Side-chain swaps in a minibinder against a Bacillota recombinase domain-containing protein

The target was a recombinase domain-containing protein from Bacillota.

Target sequence: MKKNRYLPFGYHIQNGALCIHEAEVAVVRQVFEDYQAGMSYRRIAESLTIKGIPYMENRTDWNKHMVKRMLENSRYCGGDDFPPILPADTFGAVADLIGQKRQGEPLSEELDSIRSKAICGACGAKYARDGRNKKYEAWCCSAEGRITPKRITDQALLESVTATLNTIISEPSLLELPSPHRENYSLDVVRTENQINRELEKSEVDSDYIKLLIFGCAAAKYEACADSEPEYLTRRLLAIFEQEQPLDAFSVRLFEDTVKQVVIDSDGSLWLRMINGKLIGKE

Starting minibinder: MDEILVRFIDITLMNLGYVYENDDFTKEEKKEKMNKAFEKISKKYKKKVDKKNKKKYKKLRKILKEIVNEFADNLDSEEIEPAAEALRKMFRR

Computed backbone of the complex, before any changes:
């Protein structure tokens, strides 16, 4: 179990009094400078760890949470009557940078729908949008910040999802599962399907009666079927895609109705996991 | 009953409900989409159905076409609402 310090890094007790720790204070100042220079919490922590800087006796491994706590600690600029290590302006500038990243611009409806379903194919963590620099947005694995060989922009992501949906629109048979599971239907469903079959075998077909049976069967199926059954979901997907026309732009409705996950591999390849479990790539 | 024929029924009804419930489509768009989708679905299942079930397929296609036409011709009518409720349950779950 890892222990935390009782005093913030940069301070210690000397002769019964709270004092600045001269060796540690230089590190605190460097952390604030590195963050202002654009380094992430994680990269700062890695730098401190590689340098062998002791956080406390018997602990030299730094993580991003330790760096975050330092950057947010107002005691370094005089809070709680601590002797200040940093100018208030320096602390304020870093606080503003942190606030800007937390508040970020709201995502469009389109990007937010993709964000809710985007995952890293290598580790399963969420894929996140890094929009901290308004001039240079990118999507990356939230767990490691993994950089794909090609930058994934907002536009590239929307285009890739739309292109994959268009591939399915052109060939809905791609949605078929190789070994579909069948849900056990209720007795009412089985009886009604059998009755429809018997009526279709008659030489004189009672069209109105068969229509009654068809709608009665439909009503019973929803009361009996689990929404997660792969064959049911495959039929639903096929029904949706049979009426679709090629998309000119990303469709939130089609995406949300049909896609379970957006899977992005380490090389930046995009796959859609459809609600029936089928995995479909751009090509 | 043969699974191919069951799929033909189910996919036809699910498509019909999806189009019917879509508020983004005008009445004229719904009529066009219902008829076009049914022709595509019918053609696909004609190719899939076993030889022994070809007669049942033909009878069933006629009945399903009548259902599609009833929806396409009565989009604003209260008379279609009981059938629409059944389709709504199939799609909205």
């Amino acid at each position: 179990m890892k222990k935390n310090r009782y005093l913030p890094f940069g301070y210690h007790i000397q002769n019964g009094a709270l004092c600045i720790h001269e060796a540690e204070v230089a590190v605190v100042r460097q952390v604030f400078e590195d963050y202002q220079a654009g380094m992430s919490y994680r990269r700062i922590a890695e730098s401190l760890t590689i340098k062998g800087i002791p956080y406390m006796e018997n602990r030299t491994d730094w993580n991003k949470h330790m760096v975050k706590r330092m950057l947010e600690n107002s005691r370094y600029c005089g809070g709680d009557d601590f002797p200040p290590i940093l100018p208030a302006d320096t602390f304020g500038a870093v606080a503003d940078l942190i606030g800007q990243k937390r508040q970020g611009e709201p995502l469009s409806e389109e990007l937010d729908s993709i964000r809710s379903k985007a995952i890293c194919g290598a580790c399963g963590a969420k894929y996140a949008r890094d929009g901290r620099n308004k001039k240079y947005e990118a999507w990356c694995c939230s767990a490691e910040g993994r950089i794909t060989p090609k930058r994934i922009t907002d536009q590239a992501l929307l285009e890739s999802v739309t292109a994959t949906l268009n591939t399915i629109i052109s060939e809905p048979s791609l949605l078929e599962l190789p070994s579909p599971h069948r849900e056990n239907y209720s007795l009412d469903v089985v009886r009604t399907e059998n009755q429809i079959n018997r009526e279709l075998e008659k030489s004189e077909v009672d069209s109105d009666y068969i229509k009654l049976l068809i709608f009665g069967c439909a009503a019973a199926k929803y009361e009996a079927c689990a929404d997660s059954e792969p064959e049911y979901l495959t039929r639903r997907l096929l029904a949706i895609f049979e009426q679709e026309q090629p998309l000119d732009a990303f469709s939130v409705r089609l995406f949300e109705d049909t896609v379970k996950q957006v899977v992005i591999d380490s090389d930046g390849s995009l796959w859609l996991r459809m609600i029936n479990g089928k995995l479909i790539g751009k090509e | 009953m043969d699974e191919i024929l069951v799929r033909f029924i189910d996919i036809t009804l699910m498509n019909l409900g999806y189009v019917y419930e879509n508020d983004d489509f005008t009445k004229e768009e719904k009529k066009e989409k219902m008829n076009k989708a049914f022709e595509k679905i019918s053609k696909k299942y004609k190719k899939k159905v076993d030889k022994k079930n070809k007669k049942k397929y033909k009878k069933l296609r006629k009945i399903l076409k009548e259902i599609v036409n009833e929806f396409a011709d009565n989009l604003d009518s209260e008379e279609i609402e009981p059938a629409a409720e059944a389709l709504r349950k199939m799609f909205r779950r």

Every structure and outcome here was computed rather than measured, so treat the effects on binding as plausible guesses.

The first variant was E66A+A83V. In binder helix 3, Glu66 had hydrogen-bonded to target Ser207 and formed a salt bridge with Lys211, while Ala83 in helix 4 lay against target Phe215. The pair scored far below the starting design, which remained the baseline. No reliable pose emerged, so the new contacts are unknown. Losing the charge pair or crowding Phe215 with a branched valine could each have been responsible.

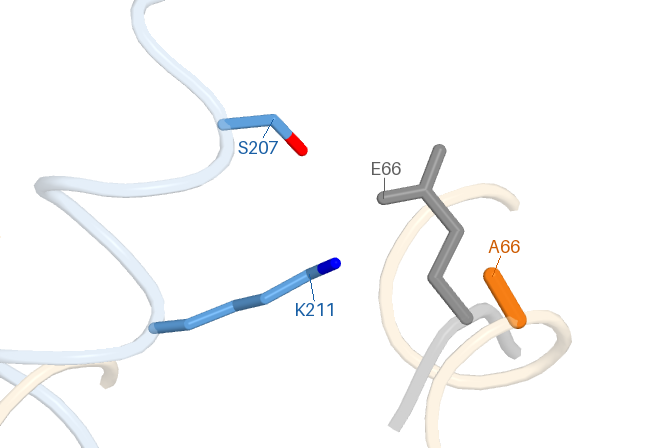
E66A overlaid on the earlier pose near target Ser207 and Lys211, with the old side chain gray, the new one orange and target residues blue. Only one of the repeated predictions is pictured each time, with dashes for its possible hydrogen bonds; the discussion ignores those that don't recur across predictions.

K33R+F91W changed binder Lys33 in helix 2, which grazed target Gln243, and Phe91 in the binder's tail, which grazed target Arg236. This variant scored above the start and became the baseline. Trp91 packed against target Arg236 and Ile240, and binder Phe25, Lys89 and Arg92 gained contacts. Arg33 sat near the like-charged target Arg253, so the larger ring filling space seems the likelier benefit, though neither swap was tested alone.

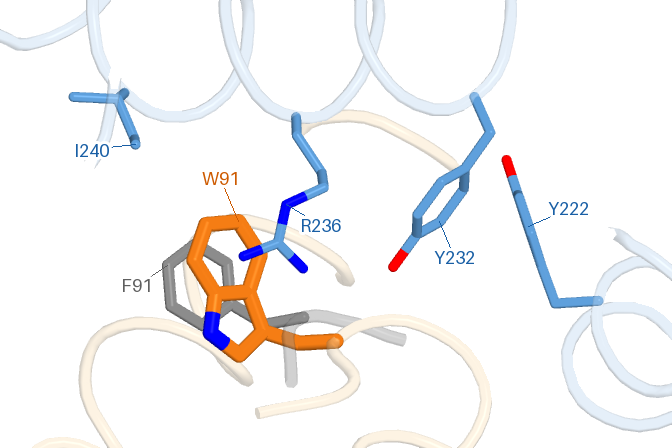
F91W with target Tyr222, Tyr232, Arg236 and Ile240.

R93P replaced the binder's last residue, which had no stable target contact in the new baseline. It scored about level and was not kept. Proline found no lasting partner either, suggesting that this side chain now mattered little.

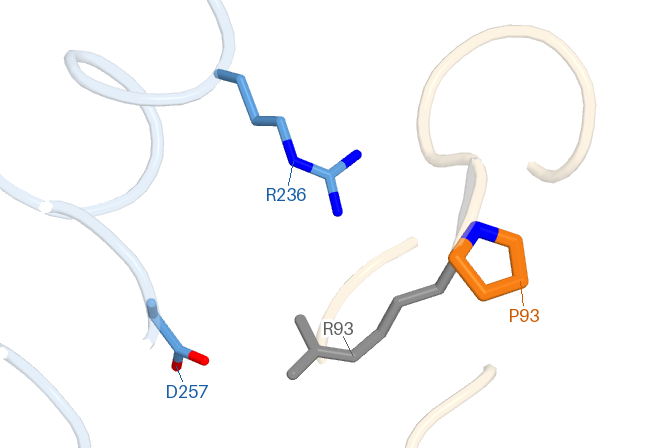
R93P with target Arg236 and Asp257.

Next came K40E+K56L. Binder Lys40 in helix 2 had touched target Gln243 and the Glu244 backbone. Lys56 in helix 3 had hydrogen-bonded to target Asn197, rested on Leu200 and paired with Glu201. The variant scored below the baseline. Glu40 hydrogen-bonded to target Gln245, while Leu56 kept the packing but lost the polar bonds. Both swaps removed positive charge near target glutamates, which may explain the drop.

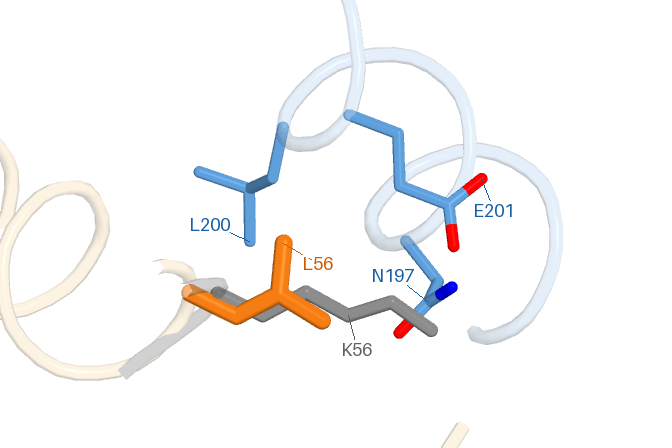
K56L beside target Asn197, Leu200 and Glu201.

In Y45K+K89R, binder Tyr45 in helix 2 had hydrogen-bonded to target Glu242, and Lys89 in helix 4 had leaned on target Ala219. This pair also scored below the baseline. Lys45 held no steady contact, Arg89 only brushed target Tyr222, and binder Arg92 lost its bonds to the target backbone at Tyr222 and Cys225. Either the direct losses or the disturbed tail could have been the cost.

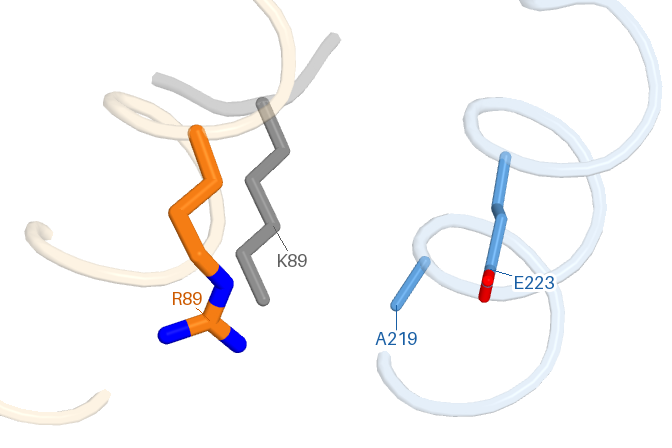
K89R with target Ala219 and Glu223.

N15H altered binder helix 1, where Asn15 had sat against target Ala239 and hydrogen-bonded to its backbone. The score hardly moved, and Asn15 stayed. Histidine still touched Ala239 but bonded to target Gln243 instead, apparently an even trade.

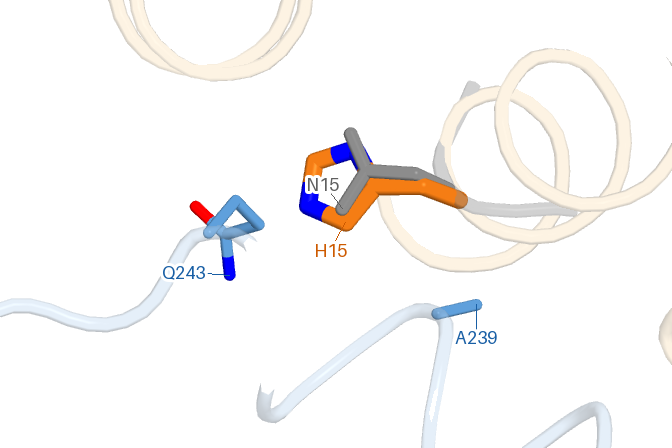
N15H beside target Ala239 and Gln243.

D10G removed the helix 1 side chain that formed a salt bridge with target Lys221. On its own, this swap scored below the baseline. Glycine made no stable contact and nothing else shifted, so the lost charge pair is a likely cause, perhaps along with glycine's tendency to loosen a helix.

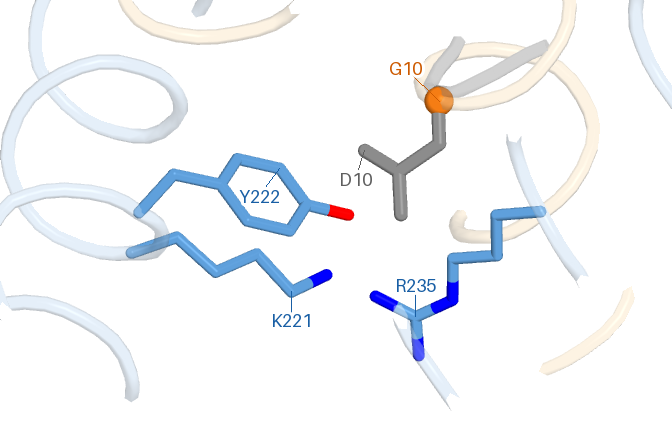
D10G with target Lys221, Tyr222 and Arg235.

A37S+I41Q put polar groups in place of binder Ala37 and Ile41, both of which had packed against target Gln243 from helix 2. It scored roughly even with the baseline and was left behind. Both new residues only skimmed the target, while helix 1 gained some contacts and lost others. Those changes may have balanced out, or the original packing may have contributed little.

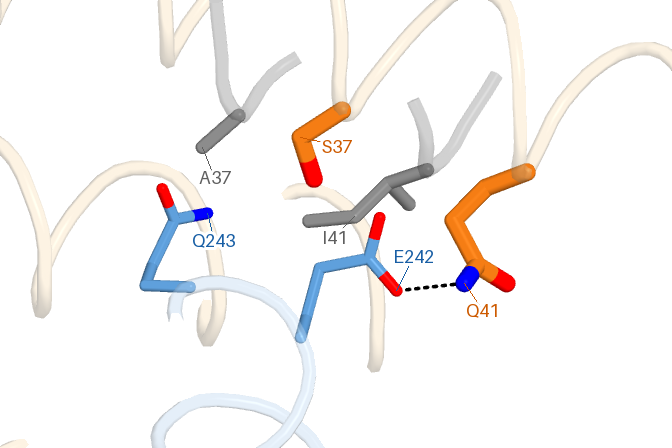
A37S+I41Q near target Glu242 and Gln243.

F71W enlarged a ring in binder helix 3 that had rested on target Phe215. The result was close to a tie, so Phe71 remained. Tryptophan made only glancing contact with Phe215, and contacts elsewhere came and went. The extra bulk seemed to find nothing useful to fill.

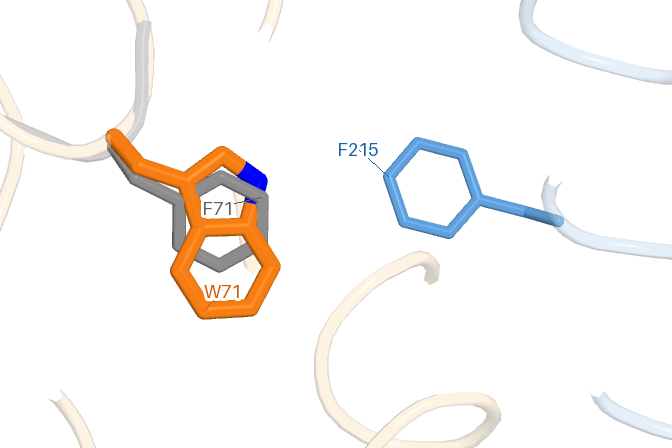
F71W beside target Phe215, with the old binder overlaid on the new pose.

R7Y+R33K replaced binder Arg7 in helix 1, which had paired with target Glu176, and returned Arg33, near target Arg253, to lysine. Together they scored below the baseline. Tyr7 lay against target Arg235, Lys33 hydrogen-bonded to target Gln243, and binder Phe25 came off Arg253. Losing the Glu176 salt bridge is a reasonable explanation, but the reversal at position 33 may have contributed.

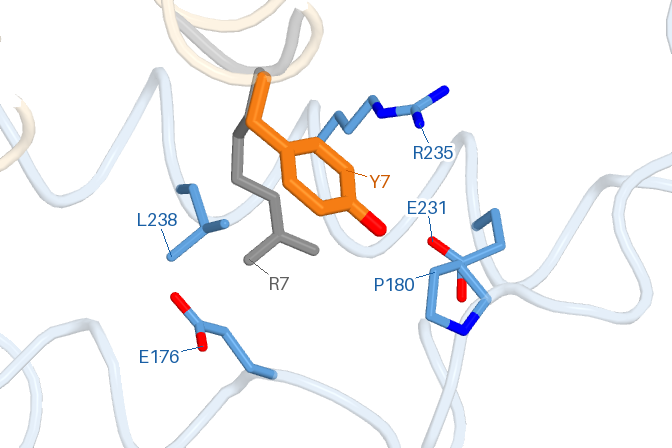
R7Y with target Glu176, Pro180, Glu231, Arg235 and Leu238.

L13G+Y45L changed binder Leu13, which had packed against target Ile214 from helix 1, and Tyr45, the hydrogen-bond partner of target Glu242. The variant scored below the baseline. Neither replacement kept a steady contact. Glycine probably cost hydrophobic packing and helix stability, and leucine's side chain cannot hydrogen-bond. Both variants lacking Tyr45 had now fallen short, although each carried another swap.

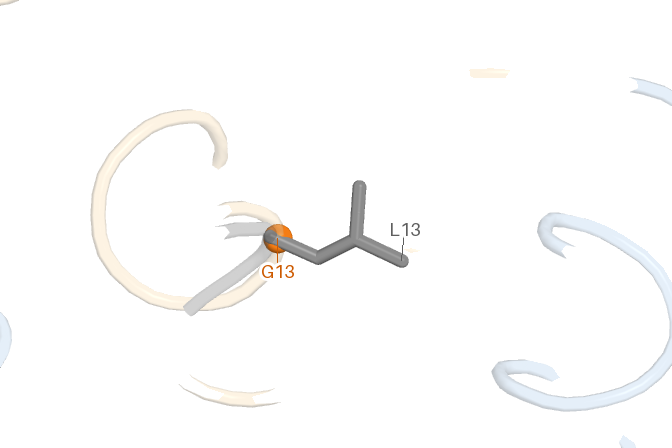
L13G, with the old binder overlaid on the new pose.

M1R+I11K placed positive charges at the binder's N-terminus and in helix 1. Met1 had touched target Ile196 and Asn197, and Ile11 had nestled among target Arg235, Leu238 and Ala239. Its score came in below the baseline. Arg1 barely reached target Glu193 and Asn194, while Lys11 formed a salt bridge with target Glu242. That bridge apparently could not repay the lost packing and the polar bonds that binder Arg7 and Asn15 gave up.

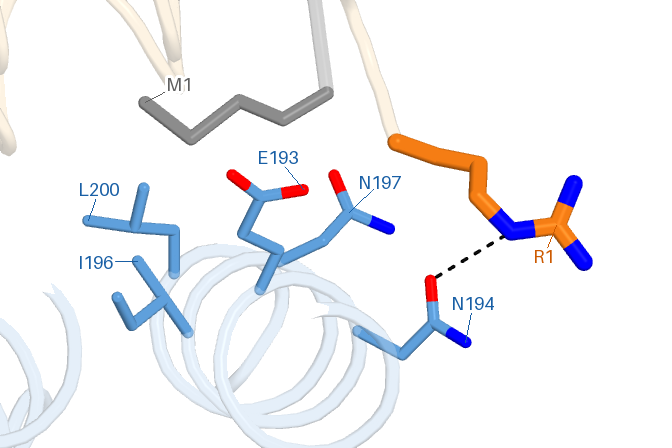
M1R with target Glu193, Asn194, Ile196, Asn197 and Leu200.

K40R revisited the helix 2 lysine that lay on target Gln243 and hydrogen-bonded to the Glu244 backbone. It scored above the baseline and was carried forward with K33R+F91W. Arg40 kept the Gln243 contact and both packed against and hydrogen-bonded to target Gln245, while binder Tyr45 added packing on target Glu242. Glu40 had also bonded to Gln245, in a losing pair, so arginine's advantage may lie in combining that bond with longer reach and a retained positive charge.

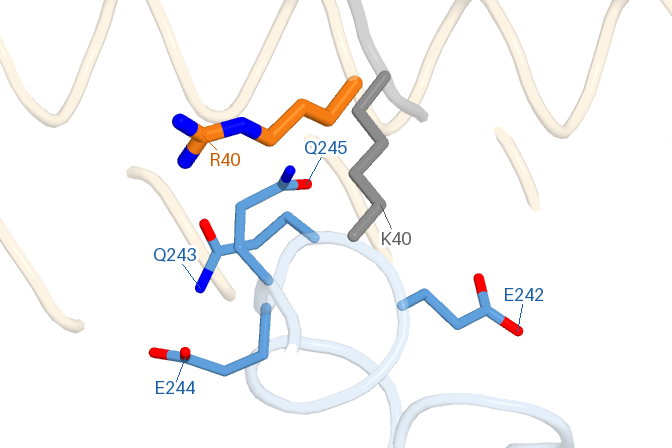
K40R beside target Glu242, Gln243, Glu244 and Gln245.

In F25M+M90A, binder loop residue Phe25 had rested against target Arg253. Met90 in helix 4 had packed against target Ala218 and Tyr222, with its backbone bonded to Tyr232. This variant scored far below the new baseline. Met25 lost touch with the target, Ala90 kept only Tyr222, and binder Arg40 and Arg92 lost hydrogen bonds. Shrinking Met90 may have unseated the tail, but its share cannot be separated from the loss of the Phe25 ring.

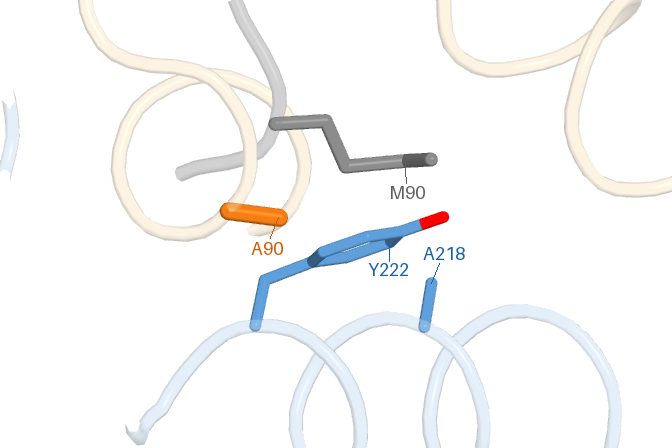
M90A with target Ala218 and Tyr222.

A37Y+R92K changed binder Ala37, which touched target Gln243, and Arg92 in the tail. That arginine had paired with target Asp227, bonded to the Tyr222 and Cys225 backbones, and used its own backbone to hold Tyr232 and Arg236. The two swaps scored below the baseline. Tyr37 still met Gln243, but Lys92 merely brushed Tyr222 and Tyr232. Lysine probably could not reproduce arginine's spread of hydrogen bonds, though the bulky tyrosine may also have mattered.

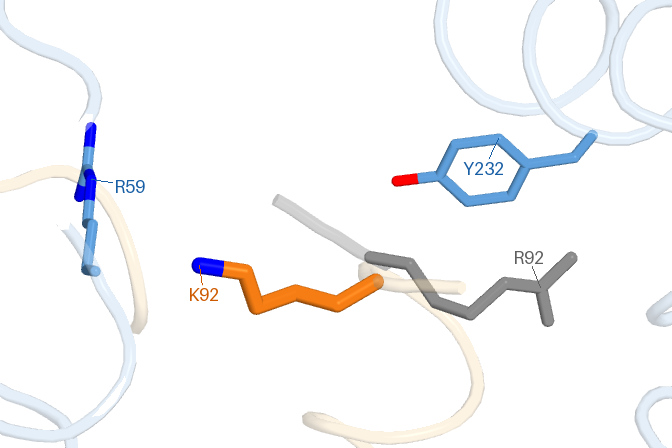
R92K with target Arg59 and Tyr232, the old binder overlaid on the new pose.

M14L swapped a helix 1 methionine that reached target Tyr222, Tyr232, Arg235, Arg236 and Ala239. Leucine scored below the baseline. It retained only Arg235, and binder Asp24 and Arg40 lost polar contacts farther away. The site seems to suit a long, flexible side chain better than a branched one of similar size.

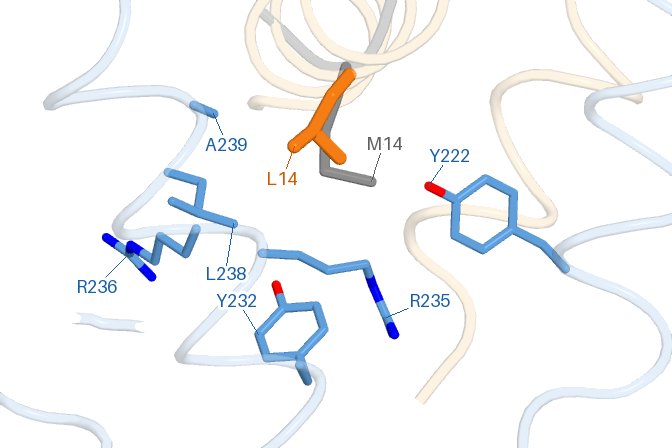
M14L among target Tyr222, Tyr232, Arg235, Arg236, Leu238 and Ala239.

The best design overall was K33R+K40R+F91W, which scored far above the start and had a confidently predicted interface.

Final minibinder: MDEILVRFIDITLMNLGYVYENDDFTKEEKKERMNKAFERISKKYKKKVDKKNKKKYKKLRKILKEIVNEFADNLDSEEIEPAAEALRKMWRR

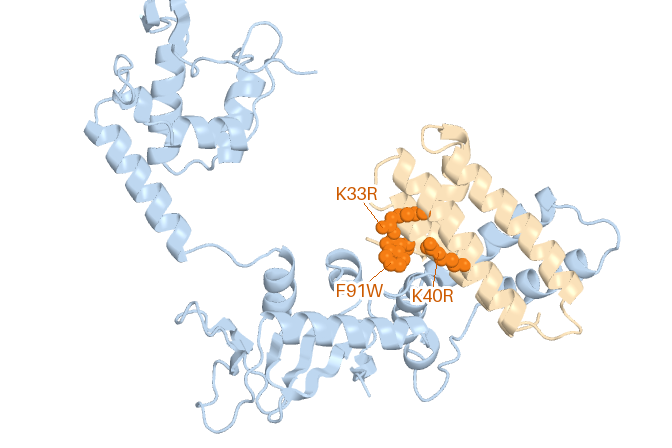
The final complex, with the target pale blue, the binder pale orange and side chains that differ from the start as orange spheres.

For this target, the predictions favored close packing around its Tyr222, Tyr232, Arg236 and Ile240, supplied by methionines at binder positions 14 and 90 and tryptophan at 91. They also favored aspartate at binder position 10, facing target Lys221, and arginine at 40, reaching target Gln245. Positions 10, 14 and 40 have the clearest support because each was changed alone.

Paired swaps suggested keeping binder Met1, Ile11, Leu13 and Phe25 hydrophobic, Tyr45 available to bond with target Glu242, and Arg92 as arginine. They also supported the charges on binder Arg7, Lys56 and Glu66, opposite target Glu176, Glu201 and Lys211, respectively. Binder positions 15, 37, 41, 71 and 93 each tolerated a swap without gain. For predicted binding, the things to avoid were glycine in helix 1, charges in place of hydrophobic packing, broken salt bridges, and similar-looking replacements that lacked the original side chain's reach.